# Reshaping a minibinder's interface with RuvC

The binder covers a surface of the crossover junction endodeoxyribonuclease RuvC, from Betaproteobacteria, made up of an exposed strand edge, the helix beside it and a loop near the C-terminus. This 63-residue minibinder pairs a short strand with that edge, sets a loop against the target's loop and rests its first helix on the target's helix.

Target sequence: MATPLRILGIDPGLRCTGFGCIDVAGRHQVSYVGSGVIKPPTTLSEADRLKSLYASLTELLAHYQPQLAVVERVFVNVNPKSTLSLGQARGVAIAALAATDIEVKELTPLKIKQSIVGTGRADKAQVAHMVCRLLSLPKAPSSDAADALACALAFWHAGSP

Starting binder sequence: QYPLDVEPDMLGLPGQEFDAILFRLRRMKRRLEASDDPDAEAKIAIIEELIEIAERMKEEALQ

All structures and binding effects described here are computed; none are measured. Each mutant is built on and compared with the template, meaning the best design so far.

## The strand, its loop and the first helix

The first mutant is E7→W/F23→V. Binder E7 pairs its backbone with target V37 and leans on that residue, while F23, in the first helix, lies against target E59, L60 and H63. Relative to the template, these edits are likely to be very detrimental to binding. No reliable bound arrangement emerges. Valine may be too short to replace the ring, or tryptophan may suit the strand edge poorly.

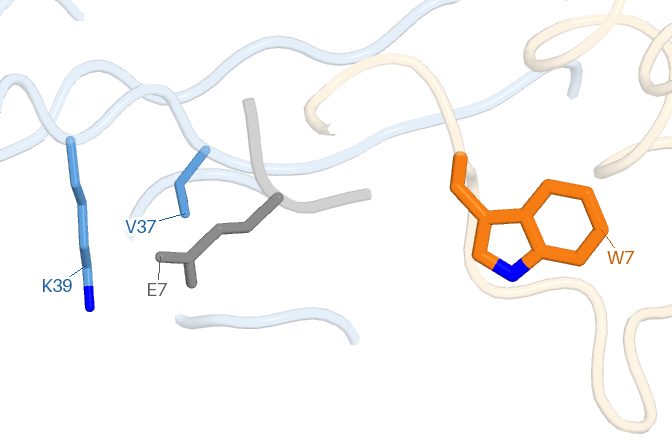
Close-up of E7→W laid onto the template's pose, with the old side chain gray, the new one orange and target V37 and K39 blue. Here and below, any dashes link polar atoms that lie close in one sampled model; the text follows the consensus of the predictions, so the two can differ.

Next comes L11→F/E59→A. Binder L11 sits in a loop among target Y32, L137, K39 and P141, whereas the binder's own E59, in its second helix, makes no consistent contact. In this mutant, the predicted interaction is weakened. The binder cannot be placed with confidence, so contacts do not reveal which edit is responsible.

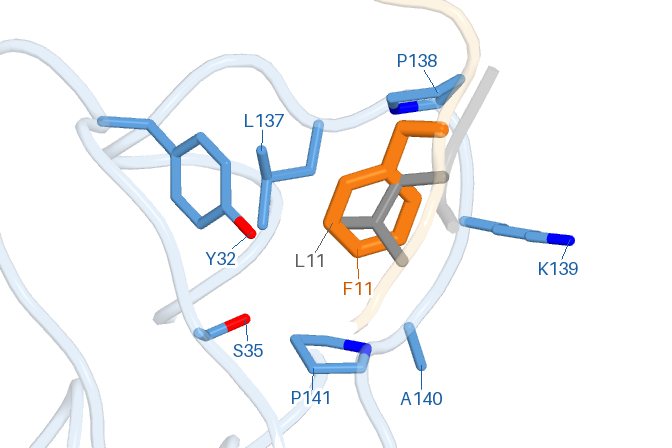
L11→F amid target Y32, L137, P138, K139 and P141.

P3→I/R30→M changes a proline in the binder's N-terminal loop that grazes target P41, and a first-helix arginine that forms a salt bridge with target E59 and touches A62. For binding, the pair is predicted to be beneficial, and it enters the template. I3 now rests on target P41, and M30 on target T58 and E59. Added nonpolar packing may outweigh the lost salt bridge, since exposed charge pairs compete with water, but neither edit can be credited alone.

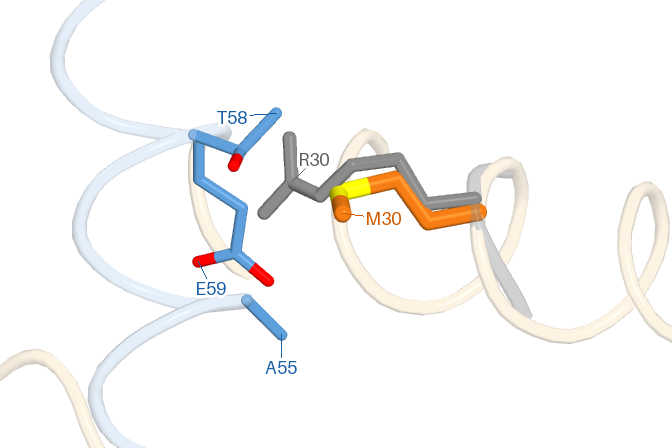
R30→M near target A55, T58 and E59, with the old binder laid onto the new pose.

In R26→E/K58→Y, both binder positions lie near target H63: R26 hydrogen-bonds to it and lies against it, and K58 just reaches it from the second helix. We'd expect binding to be much weaker than the template's. The prediction settles on no dependable pose. Reversing the charge may sacrifice the histidine contact and repel nearby target E59, although the tyrosine could also contribute.

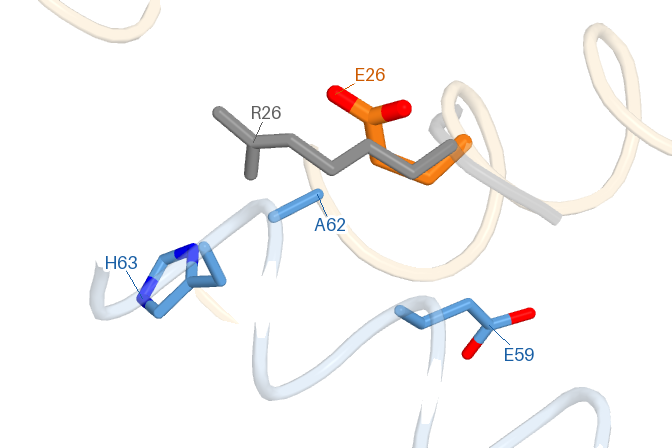
R26→E laid onto the template's pose, beside target E59, A62 and H63.

P8→F/L11→F alters the binder's strand and loop. P8 only brushes target F19, S35 and G36, while L11 contacts target Y32, L137, K139 and P141. If the binder takes on these edits, its engagement will likely be enhanced, and both are carried forward. F8 reaches target F19 and L60. F11 keeps the leucine's partners and takes over target P138 from binder L13, while binder Y2 gains contact with target L44. The rings plausibly bury more hydrophobic surface. Because L11→F also appears in a losing mutant, the changes accompanying it seem to matter.

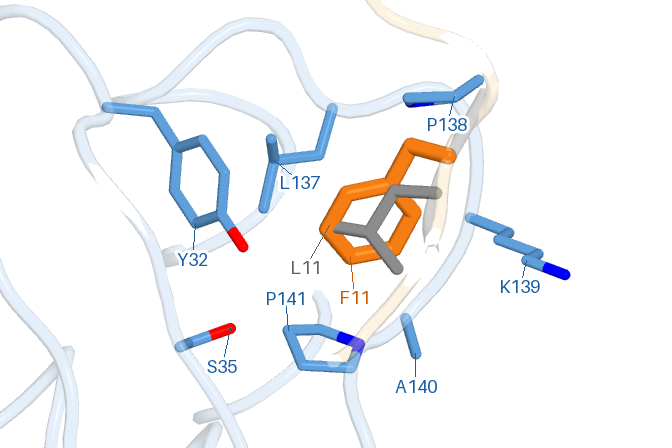
L11→F with target Y32 and the loop from L137 to P141.

## The N-terminal end and the helices

The mutant Y2→E/M30→F replaces a binder tyrosine lying on target P41 and L44, and a methionine that, in this template, touches target E59 and A62. The combination is likely to be strongly detrimental relative to the template. E2 finds no lasting partner, and F30 retains only target E59. Hydrogen bonds from binder D9 to target S142 and from binder D19 to target H63 also disappear, suggesting a disturbance that spreads along the interface.

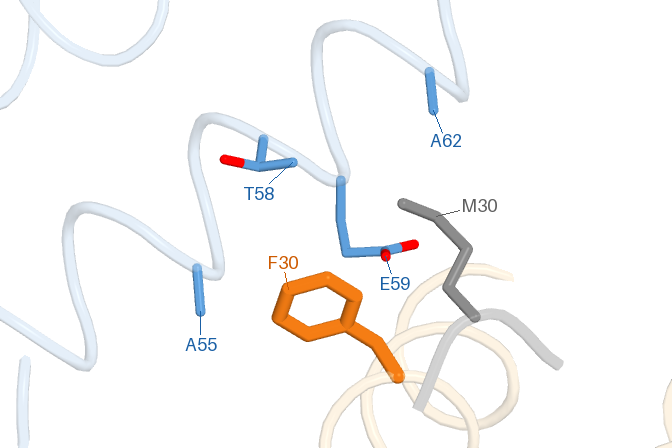
M30→F facing target A55, T58, E59 and A62.

Y2→L/M30→F revisits those same residues and contacts, this time with leucine at position 2. The modelled interaction is weakened, though less severely. L2 makes no stable contact, and F30 meets target T58 and E59. Since the two mutants differ only at position 2, glutamate appears costlier than leucine, perhaps because charge suits the nonpolar patch at target P41 and L44 poorly. The remaining deficit could come from losing the tyrosine or the flexible methionine.

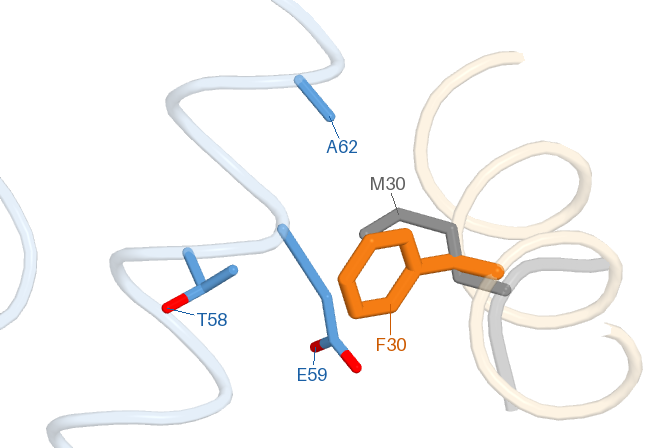
M30→F beside target T58, E59 and A62.

F18→E/A20→I/E52→P makes two edits in the binder's first helix and one in its second, all at residues without regular target contact. For binding, the set is computed to be beneficial, and it joins the template. The new residues do not engage the target either, so contacts leave the gain unexplained. A shift in the binder's own fold is possible, as proline tends to bend or break helices.

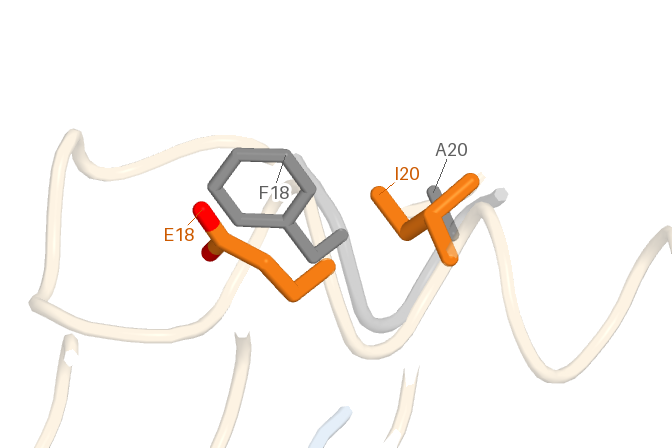
F18→E and A20→I, with no target residue close enough to draw.

E7→H/R26→N/R31→I exchanges three charged binder residues. In the current template, E7 adds a salt bridge with target K39 to its pairing with V37, R26 holds target H63, and R31 forms a salt bridge with target E59. We'd expect weaker binding than the template's. H7 keeps the backbone pairing and touches K39 without a salt bridge. N26 and I31 fall out of contact, and binder M30 loses target T58 and A62. Long, charged side chains probably offer reach and attraction that the replacements lack.

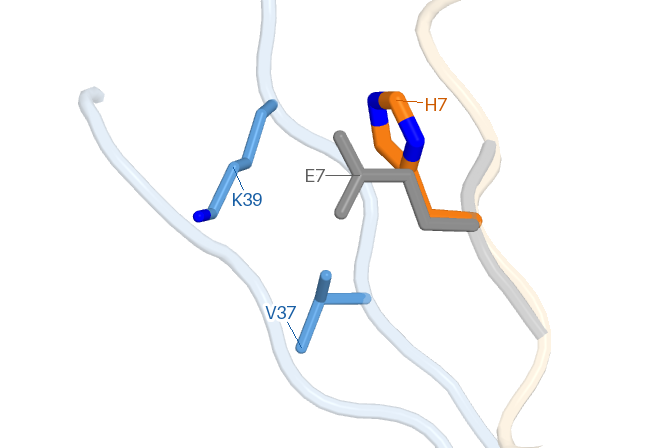
E7→H next to target V37 and K39.

E33→A/M57→E edits one residue in each binder helix, neither in steady contact with the target. With these edits, engagement will likely be preserved at about the same level, and the template stays unchanged. The new residues also stay clear of the target. Packing of binder R26 on target H63 and of binder M30 on target T58 drops out, apparently at little net cost.

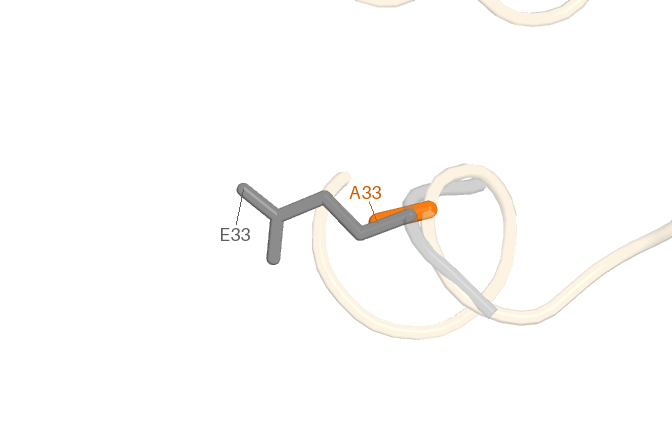
E33→A, with no target residue near enough to show.

## The loop and the strand edge

F11→Y/R31→M adds a hydroxyl to the binder ring nestled among target Y32, L137, P138, K139 and P141, and replaces an arginine paired with target E59. Relative to the template, this is likely detrimental to binding. Y11 gains a hydrogen bond to the backbone of K139 but leaves P141. M31 has no consistent partner, and binder R26 releases target H63, although binder D19 now leans on it. The new hydrogen bond seemingly cannot repay the lost packing and charge pairing.

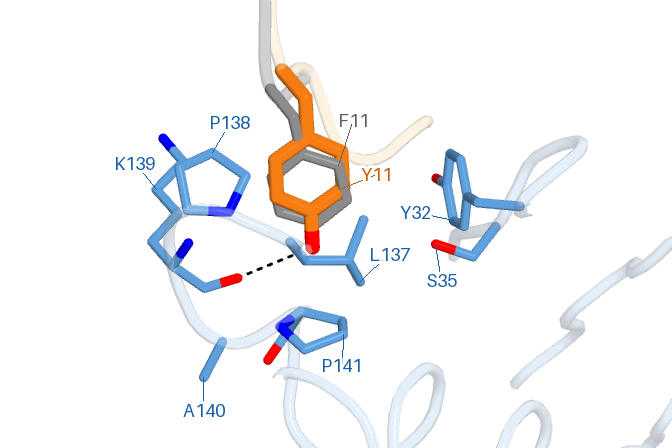
F11→Y among target Y32, L137, P138, K139 and P141.

D5→L/E7→R/D9→S changes the acidic binder residues whose backbones pair with target K39, V37 and S35, respectively. D5 also hydrogen-bonds to target S52 and S56, E7 forms its salt bridge with K39, and D9 hydrogen-bonds to target S35 and S142. In this mutant, the predicted interaction is greatly weakened. No convincing pose remains. Leucine's side chain cannot bond to serines, serine has less reach than aspartate, and arginine puts positive charge beside a lysine; any of these could contribute.

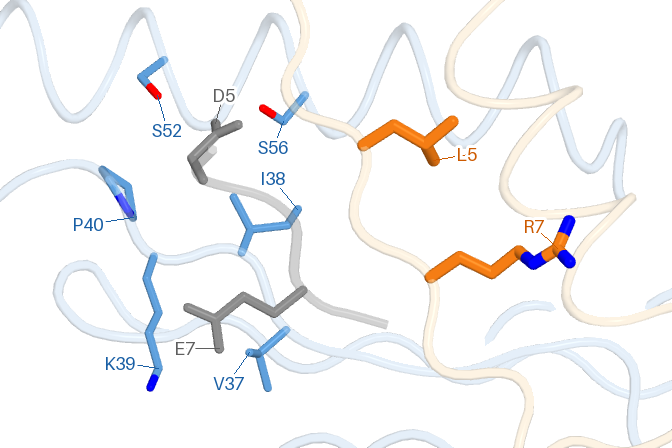
D5→L and E7→R laid onto the template's pose, near target V37, K39, S52 and S56.

E7→D/F23→M shortens the binder acid that contacts target V37 and K39, and swaps the ring against target E59, L60 and H63 for a flexible chain. For binding, the pair is predicted to be highly detrimental. D7 keeps only the backbone hydrogen bond, while M23 touches the same residues as the ring did. Binder D5 loses its bond to target S56, and binder R26 loses target H63. Charge alone may be insufficient at position 7, and methionine may fill the ring's space less snugly.

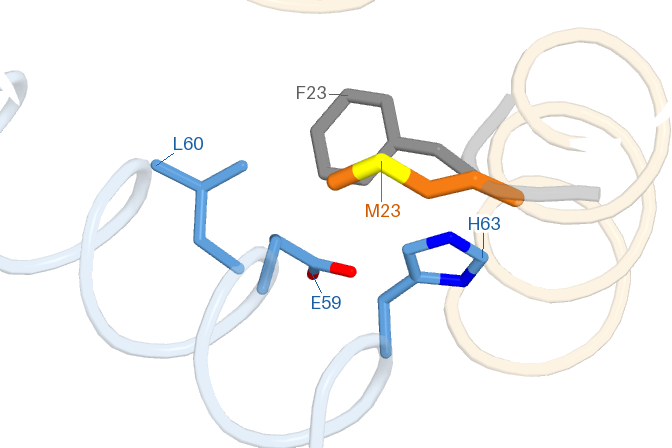
F23→M against target E59, L60 and H63.

F8→A/L22→V trims two binder side chains: F8, which rests on target F19 and L60, and L22, which skims target H63 from the first helix. We'd expect binding to be far weaker than the template's. The binder's position becomes uncertain. Uncovering the hydrophobic patch beneath F8 is a plausible cause, but valine, a relatively poor helix former, may share the blame.

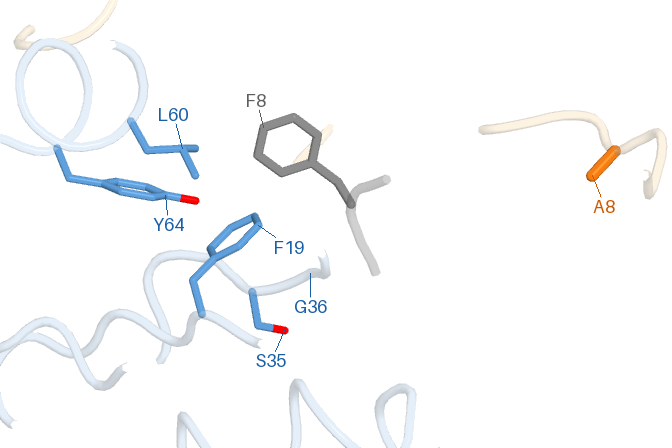
F8→A laid onto the template's pose, with target F19, S35, G36, L60 and Y64.

## Polar contacts along the target's helix

D5→W/R26→S replaces the binder aspartate bonded to target S52 and S56, and the arginine bonded to target H63. The computed interaction is sharply weakened in this mutant. W5 preserves backbone pairing with target K39 and spreads over K39, P40, P41 and S52, but the serine hydrogen bonds are gone, and binder S26 makes no lasting contact. Binder E7 also loses its salt bridge with K39, and binder R27 its bond to S56. Extra packing appears to be a poor substitute for this polar network.

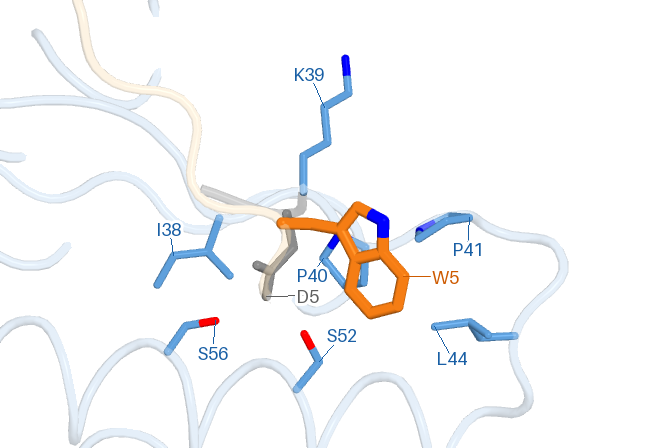
D5→W near target K39, P40, P41, S52 and S56.

I3→E/R27→Y changes binder I3, which has no steady contact in this template, and binder R27, which hydrogen-bonds to target S56 and lies along target E59 in a salt bridge. If the binder takes on these edits, its engagement will likely be severely impaired. E3 remains unengaged, Y27 merely rests on E59, and binder R26 again loses target H63. Losing the arginine's polar contacts is a likely reason, though the new charge at position 3 is not tested separately.

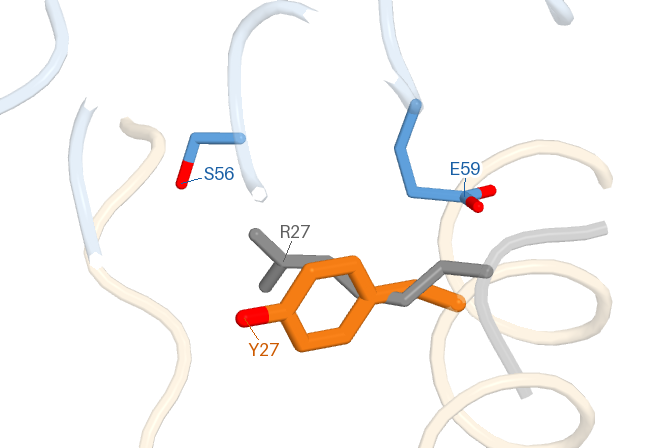
R27→Y beside target S56 and E59.

## The whole interface

The best design carries P3→I/P8→F/L11→F/F18→E/A20→I/R30→M/E52→P and is predicted to bind far better than the starting binder.

Final binder sequence: QYILDVEFDMFGLPGQEEDIILFRLRRMKMRLEASDDPDAEAKIAIIEELIPIAERMKEEALQ

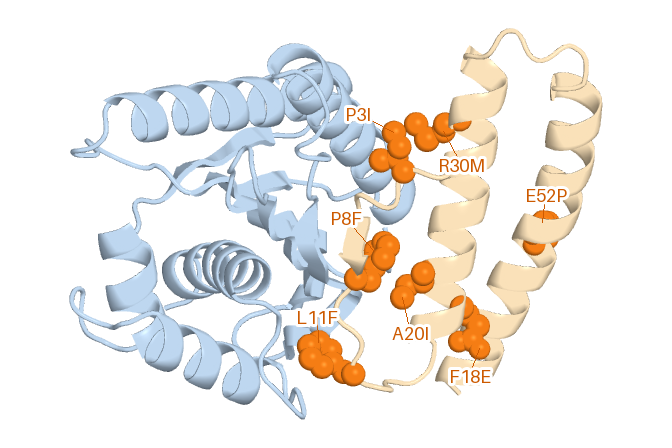
The final complex, with the target pale blue, the binder pale orange and side chains that differ from the start as orange spheres.

The predictions favor a binder that pairs its backbone with target S35, V37 and K39 while alternating acidic and hydrophobic side chains. Binder D5 and D9 bond to target serines, and E7 has the length and charge to pair with target K39. Between them, V6 and F8 cover target F19, with F8 extending to L60. In the following loop, phenylalanine at binder position 11 suits the patch formed by target Y32, L137, P138, K139 and P141.

Against the target's helix, the favored binder presents aromatic F23 and flexible, nonpolar M30, alongside arginines: R26 for target H63, R27 for target S56 and E59, and R31 for target E59.

The predictions discourage shortening or reversing the strand's acids, shrinking its phenylalanine or F23, replacing those three arginines, and trading hydrogen bonds for bulk. Replacing Y2 while placing a ring at position 30 is also disfavored. Because every mutant combines edits, these preferences are firmer as an overall pattern than at any single position.